Engineer: This site on a Yersiniaceae transcriptional regulator mixes leucines, charged side chains and exposed backbone. How does a nanobody cover the greasy parts without leaving polar groups stranded?

The target is MNTGNTISNRAKSRRIELGLTQAEVAELAGITQQSYQQLEAGKTKKPRNLLEISSALKCTAQWLMYGKAKLSA

The starting nanobody is QVQLQESGGGLVQAGGSLRLSCAASGTTVSSNAVGWYRQAPGKERELVAGILRSGSTIYADSVKGRFTISRDNAKNTVYLQMNSLKPEDTAVYYCAVNRINRGSGYDLYRYWGQGTQVTVSS

In silico complex, binder last:
């Protein structure tokens, strides 16, 4: 459900809740699996495709980036 | 080069059904993730449904149980069957294909159709 206070932990927690692999999220977001893996590994603080990634994780970009507001408005 | 052509939109009464089609050329729908997105006036575009190369499907919570995404590889077409339509489903619906460039690095392209209007009257 929730984890730590980082974009990487929120992305990972949400992906697991949705039952998706990293490859599947990357595929939906239109980025490489490597790029998505780097986000979950904490190596990407401001992902270039934030909107695409949050859409693939069925959450708002605001929630994904900052952990504020509910998953869906 | 990649072209997507949506069709099947229109006016429908609440509770009705529509079937959207996304015909692709310049790429194959089985080799890429394909998604249906919608955007209502004054709102952000949102993913409605997606179908992955594996055939696995993903749905927004607001449409789960009502919408079904499917793929016909022989026709190179992806469909969105929309049942039990509600006024809040009113939006322009777009299909999108995520084409993975075979080059190295962070080099992906998303291609969009022109969109098809769906209007659900109460």
């Amino acid at each position: 459900m929730n984890t730590g206070n980082t974009i990487s932990n929120r992305a990972k927690s949400r992906r697991i809740e949705l039952g998706l692999t990293q490859a599947e999220v990357a595929e939906l977001a239109g980025i490489t699996q490597q790029s998505y893996q780097q986000l979950e590994a904490g190596k990407t603080k401001k992902p270039r495709n934030l909107l695409e990634i949050s859409s693939a994780l069925k959450c708002t970009a605001q929630w994904l980036m900052y952990g504020k507001a509910k998953l869906s408005a | 080069q990649v072209q997507l052509q949506e069709s099947g939109g229109g006016l429908v009464q609440a509770g009705g059904s529509l079937r959207l089609s996304c015909a692709a050329s310049g790429t194959t729908v089985s080799s890429n993730a394909v998604g249906w997105y919608r955007q209502a006036p004054g709102k952000e575009r949102e993913l409605v449904a997606g179908i992955l190369r594996s055939g696995s499907t993903i749905y927004a919570d607001s449409v789960k149980g009502r919408f079904t995404i499917s793929r016909d590889n022989a026709k190179n077409t992806v469909y969105l069957q929309m049942n039990s339509l509600k006024p809040e489903d009113t939006a322009v619906y777009y299909c999108a294909v995520n084409r993975i460039n075979r080059g190295s690095g962070y080099d992906l392209y998303r291609y969009w159709g022109q969109g098809t209007q769906v209007t659900v009257s109460s």

Analyst: We can follow that through successive variants, each compared with the parent, the best design so far. Every structure and binding outcome here is computed, not measured. Numbering runs sequentially along each chain rather than by an antibody scheme.

Engineer: If L108→D is made in the binder's CDR3, does binding suffer?

Analyst: The starting design has no reliable pose, so L108 has no assignable partner. Predicted binding does suffer. The variant is also unplaced, leaving no contacts to explain why.

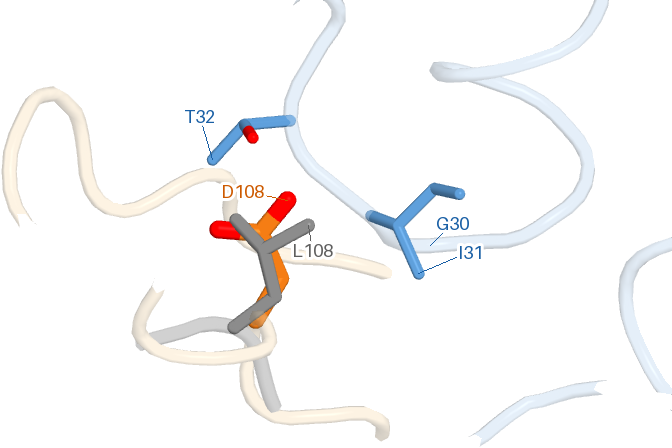
L108→D near target G30, I31 and T32, with the old side chain gray, the new one orange and target residues blue. These views use one predicted model apiece and draw its polar contacts as dashes; the text goes by what most predictions agree on, which may be fewer bonds.

Engineer: How does Y106→G, at another unplaced CDR3 residue, alter recognition?

Analyst: Predicted recognition is unchanged. Removing the ring yields no dependable pose, and the parent stays.

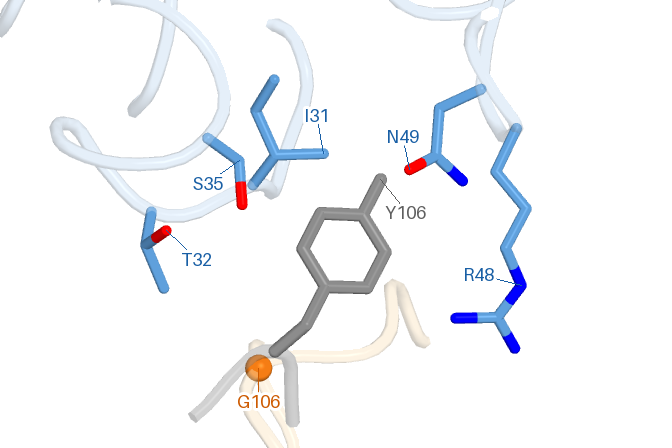
Y106→G with target I31, T32, S35, R48 and N49.

Engineer: After N98→R, also in CDR3 and without known partners, how well does it bind?

Analyst: Less well than before, by the prediction. The model still cannot settle on a pose, so the cause is unclear.

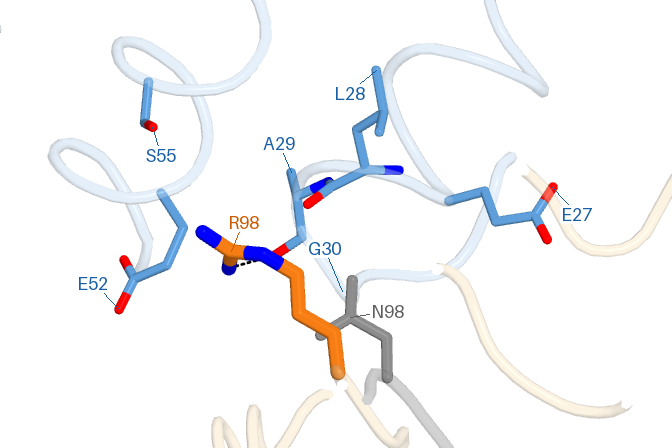
N98→R with target E27 to G30, E52 and S55.

Engineer: Does A33→S/G105→Y, in CDR1 and CDR3, improve complementarity?

Analyst: Neither original residue has a defined contact. Predicted binding worsens, and with the pose still uncertain, neither mutation can be singled out.

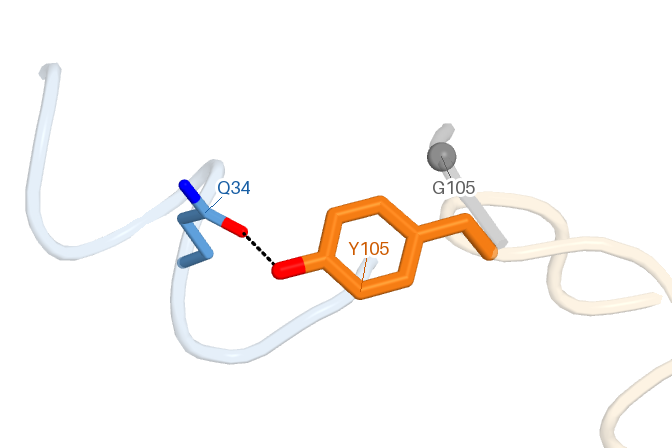
G105→Y with target Q34.

Engineer: Would L52→I/R53→T, at two unplaced CDR2 residues, hurt binding?

Analyst: Yes, in the prediction. The pair reshapes a hydrophobic side chain and removes a positive charge, but no trustworthy interface shows which matters.

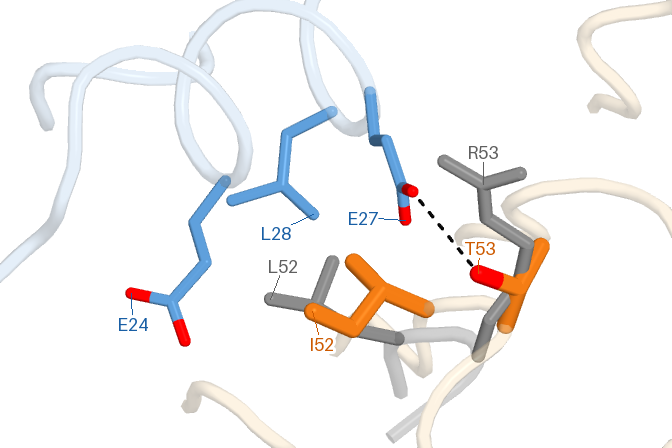
L52→I/R53→T with target E24, E27 and L28.

Engineer: How does S56→K/Y106→G/L108→D alter recognition? That combines a CDR2 mutation with two earlier ones, all without established partners.

Analyst: Predicted recognition improves, and this becomes the parent. A pose emerges in which binder K56 lies against target L20 and E24, forming a salt bridge with E24. G106 and D108 make no consistent contact and did not help individually, so the lysine is the likely contributor.

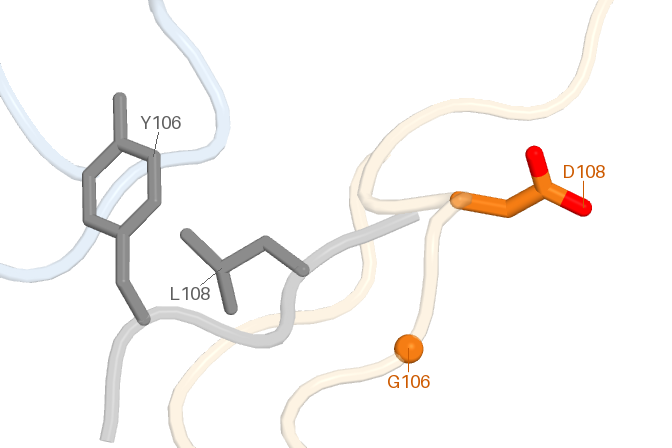
L108→D and Y106→G, with the old binder laid onto the new pose.

Engineer: After K56→S alone, which takes away those contacts with target L20 and E24, how well does it bind?

Analyst: It is expected to bind less well, and the reliable pose disappears. That isolates the lysine, which we keep. Its hydrocarbon stem can rest on leucine while its amine pairs with glutamate, and serine is too short and uncharged to do the same.

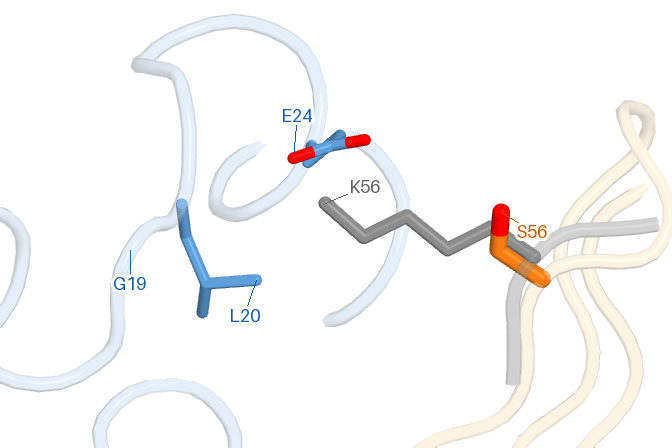
K56→S with target G19, L20 and E24.

Engineer: Does N98→I/S104→A in CDR3 improve complementarity?

Analyst: Binder N98 hydrogen-bonds to the backbone of target E27 and L28 and rests on G30, while S104 has no steady partner. Predicted binding improves, and both mutations carry forward. I98 packs against target L28, A104 stays free, and binder N101 gains a backbone-to-backbone hydrogen bond with target G30. Hydrophobic contact may suit this spot, though the pair does not separate the two effects.

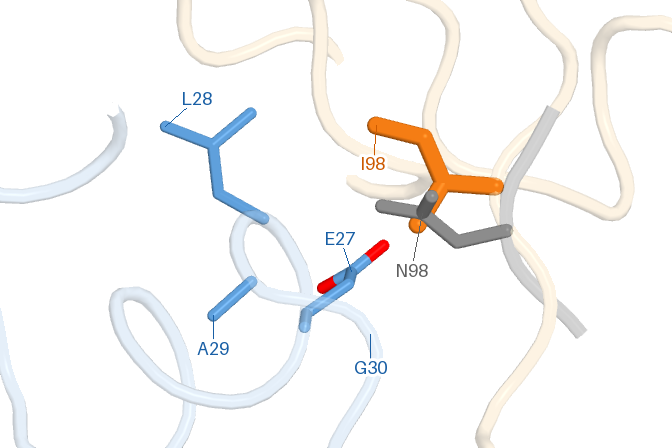
N98→I with target E27, L28, A29 and G30.

Engineer: If R110→G is made in CDR3, does binding suffer?

Analyst: R110 hydrogen-bonds to the backbone of target L28 and A29 and leans on target E52. Predicted binding holds steady. Glycine loses those contacts and binder I100 leaves target T32, but binder Y109 now bonds to the L28 backbone and touches A29, perhaps compensating. The parent keeps R110.

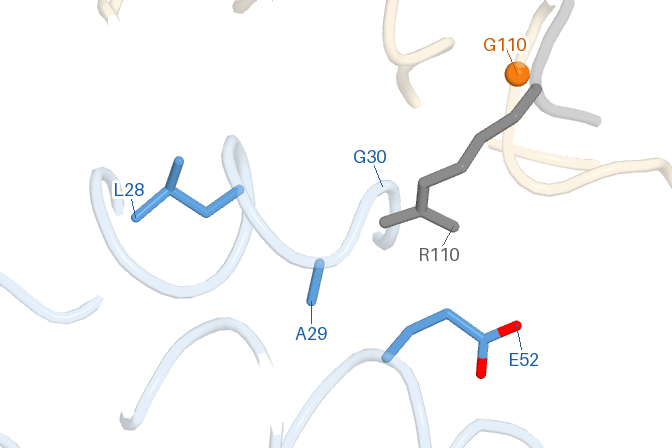
R110→G with target L28, A29, G30 and E52.

Engineer: How does R99→E/G106→Y, both in CDR3, alter recognition?

Analyst: R99 only grazes target G30, and G106 has no regular partner. Predicted recognition worsens. E99 makes no lasting contact, and Y106 just brushes target T32. The charge reversal may be unwelcome near the target's glutamates, but these slight contacts do not explain the result.

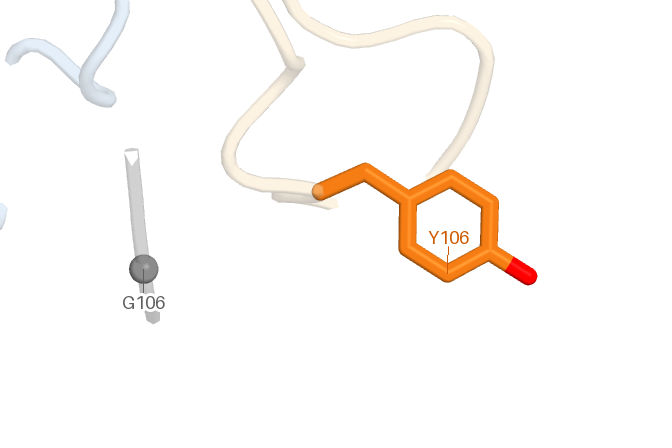
G106→Y, with the old binder laid onto the new pose.

Engineer: After Y109→M, at a CDR3 position with no steady contact in the parent, how well does it bind?

Analyst: It is predicted to bind about as well, so the parent stands. Methionine finds no partner either. Binder D108 comes close to target E52, a like charge, without an evident net cost.

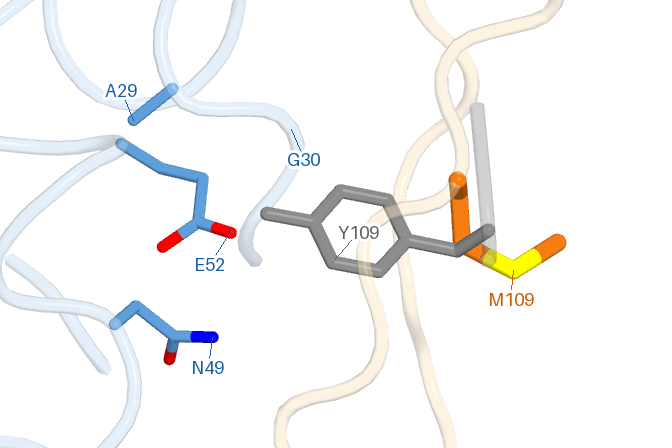
Y109→M with target A29, G30, N49 and E52.

Engineer: Does R99→H/I100→S in CDR3 improve complementarity?

Analyst: R99 skims target G30, and I100 packs against target I31 and T32. Predicted binding worsens. Neither replacement holds a contact, and binder N101 loses its backbone bond to G30. Loosening this stretch with nothing gained in return may be the cost, although the two mutations are not separated.

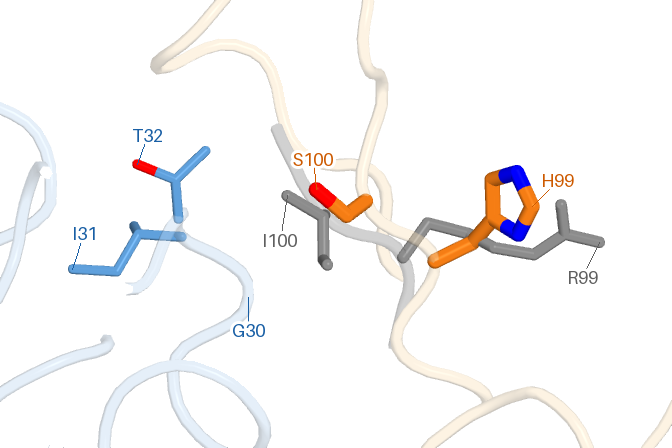
R99→H/I100→S with target G30, I31 and T32.

Engineer: Would I58→T in CDR2 hurt binding? The isoleucine sits against target L20 and L28.

Analyst: No, predicted binding improves greatly, and this is the new parent. Binder T58 gives up L20 but keeps L28, and it both packs against and hydrogen-bonds to target K58. Threonine retains a branched shape and adds a hydroxyl, which plausibly suits the border between a hydrophobic patch and a lysine.

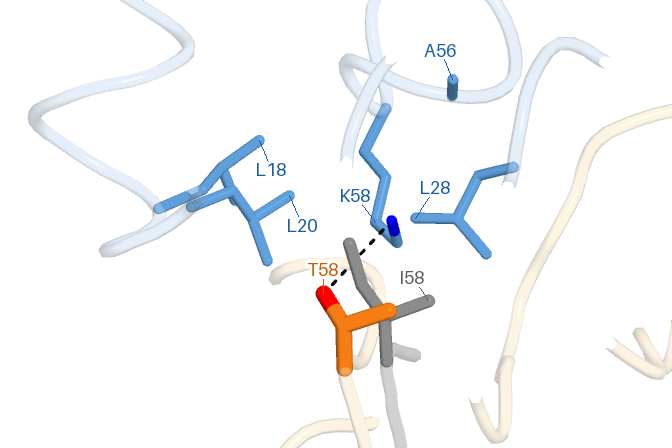
Binder I58→T with target L18, L20, L28, A56 and K58.

Engineer: How does I98→N, reversing the CDR3 mutation that packs on target L28, alter recognition?

Analyst: Predicted recognition worsens sharply. N98 regains its bonds to the backbone of target E27 and L28 and its contact with G30. However, target K58 leaves binder T58 and framework L47, pairing instead with the binder's Y59 backbone and D61. This isolates isoleucine's advantage over asparagine, and suggests that position 98 influences how the whole binder sits.

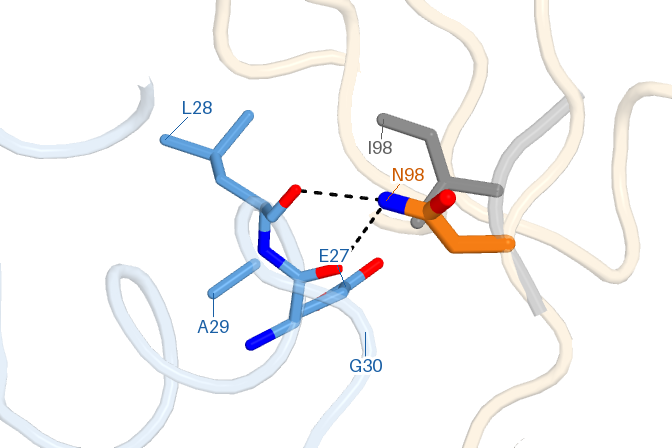
I98→N with target E27, L28, A29 and G30.

Engineer: After L52→F/I98→L, in CDR2 and CDR3, how well does it bind?

Analyst: Binder L52 lies across target E24, E27 and L28, and I98 also touches L28. The variant is expected to bind far less well. F52 adds target L20, while L98 keeps L28 and binder L47 reaches it too. Yet binder D61 loses its salt bridge to target R14, and I100 leaves target I31 and T32. Repacking around L28 may pull these outer contacts apart, but either mutation could be responsible.

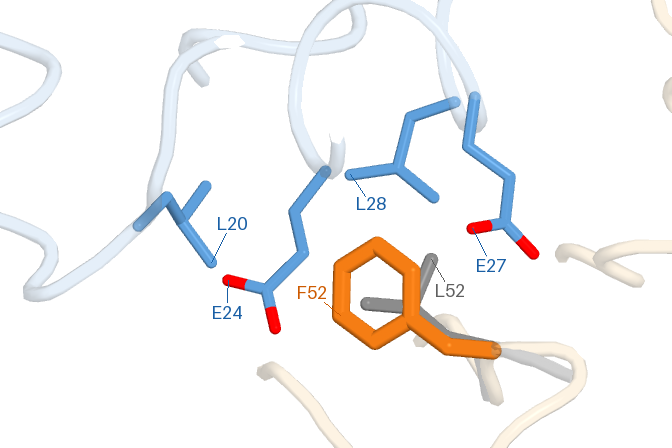
Binder L52→F with target L20, E24, E27 and L28.

Engineer: Does I100→V/R110→K in CDR3 improve complementarity?

Analyst: I100 covers target I31 and T32, while R110 engages the L28 and A29 backbone and target E52. Predicted binding is unchanged, so the parent stays. Valine preserves the packing, and lysine holds no steady contact. Again, the arginine's bonds look dispensable.

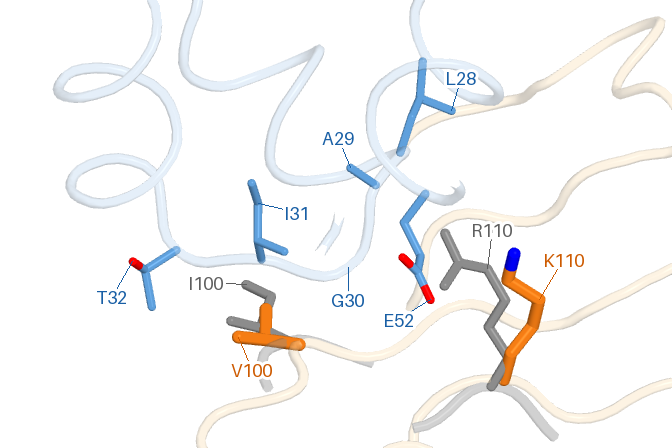
I100→V/R110→K with target L28 to T32 and E52.

Engineer: If R99→L replaces the CDR3 arginine that grazes target G30, does binding suffer?

Analyst: No, it is predicted to hold steady, and the parent is retained. Leucine grazes G30 too, and binder I100 gains contact there. Position 99 apparently needs no positive charge.

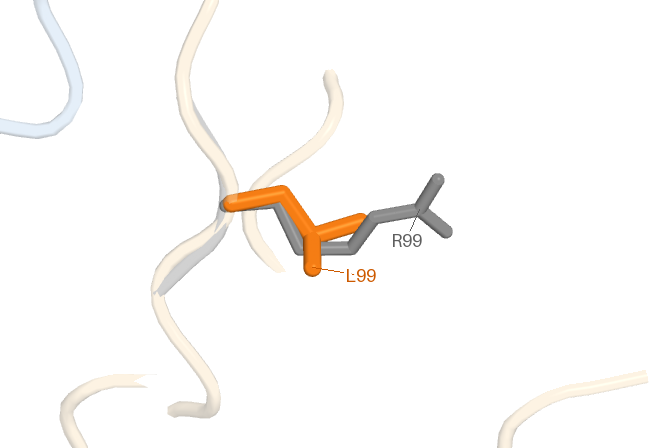
R99→L in the binder.

Engineer: How does A33→S/T58→I/G106→Y, spanning all three CDRs, alter recognition?

Analyst: Binder A33 touches target E27, T58 engages target L28 and K58, and G106 is free. Predicted recognition worsens greatly. S33 adds a hydrogen bond to E27, and Y106 finds no partner. I58 returns to target L20 and L28, abandoning target K58. Given the earlier single mutation at 58, losing threonine is the likeliest cause, though the others may contribute.

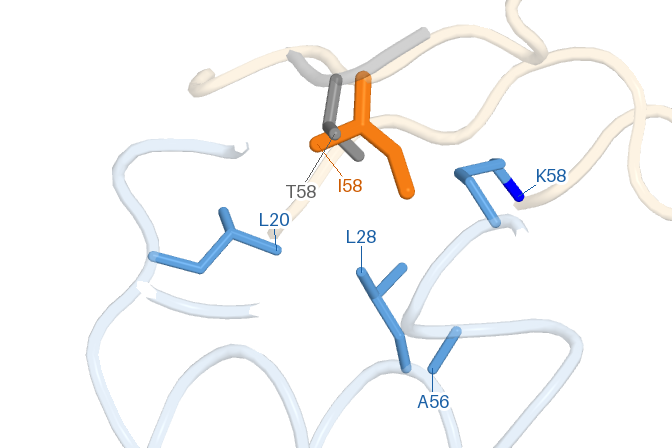
Binder T58→I with target L20, L28, A56 and K58.

Engineer: After L52→F/I100→R, in CDR2 and CDR3, how well does it bind?

Analyst: Binder L52 rests on target E24, E27 and L28, and I100 on I31 and T32. The variant is predicted to bind better, and both mutations are kept. F52 again extends to target L20. R100 has no steady partner, but CDR3 shifts its contacts: D107 forms a salt bridge with target R48 and a hydrogen bond with N49, and D108 bonds backbone to backbone with G30. Binder I98 leaves target L28, and N101 releases G30. The wider ring, the new loop contacts or both could explain the gain. F52 also appeared in a much poorer variant, so its value may depend on the accompanying residues.

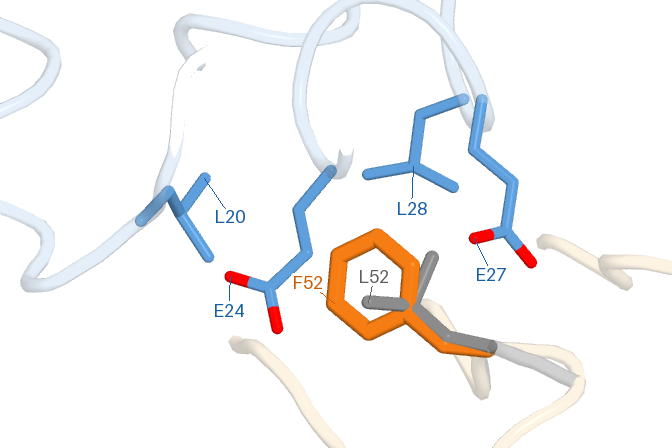
Binder L52→F with target L20, E24, E27 and L28.

Engineer: Which design comes out best overall?

Analyst: That last variant, carrying L52→F/S56→K/I58→T/N98→I/I100→R/S104→A/Y106→G/L108→D. It has a confident modelled interface and is predicted to bind far better than the start.

Its sequence is QVQLQESGGGLVQAGGSLRLSCAASGTTVSSNAVGWYRQAPGKERELVAGIFRSGKTTYADSVKGRFTISRDNAKNTVYLQMNSLKPEDTAVYYCAVIRRNRGAGGDDYRYWGQGTQVTVSS

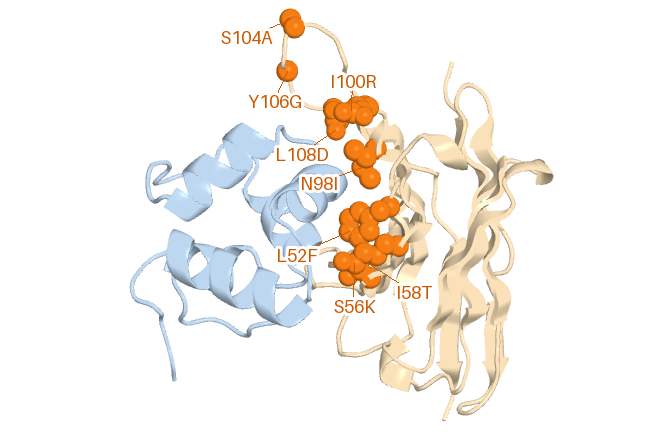
The final complex, with the target pale blue, the binder pale orange and side chains that differ from the start as orange spheres.

Engineer: So what does this target want from a binder?

Analyst: The predictions favor a hydrophobic center with matched polar edges, supplied largely by CDR2. Binder F52 covers target L20, L28 and the neighboring glutamates, while K56 pairs with E24 and R53 with E27. Position 58 favors threonine, whose hydroxyl reaches target K58. In the framework, L47 packs against target S55 and K58, and D61 pairs with R14. In CDR3, D107 meets target R48 and N49, and D108's backbone bonds to G30.

The best-supported choices are lysine at binder 56, threonine at 58 and isoleucine at 98, although that isoleucine's L28 contact is absent from the final model. Positions 99, 109 and 110 tolerate some substitution. The predictions argue against serine at 56, isoleucine at 58 and asparagine or arginine at 98, and against adding a local hydrogen bond or greasy contact at the expense of the surrounding interface.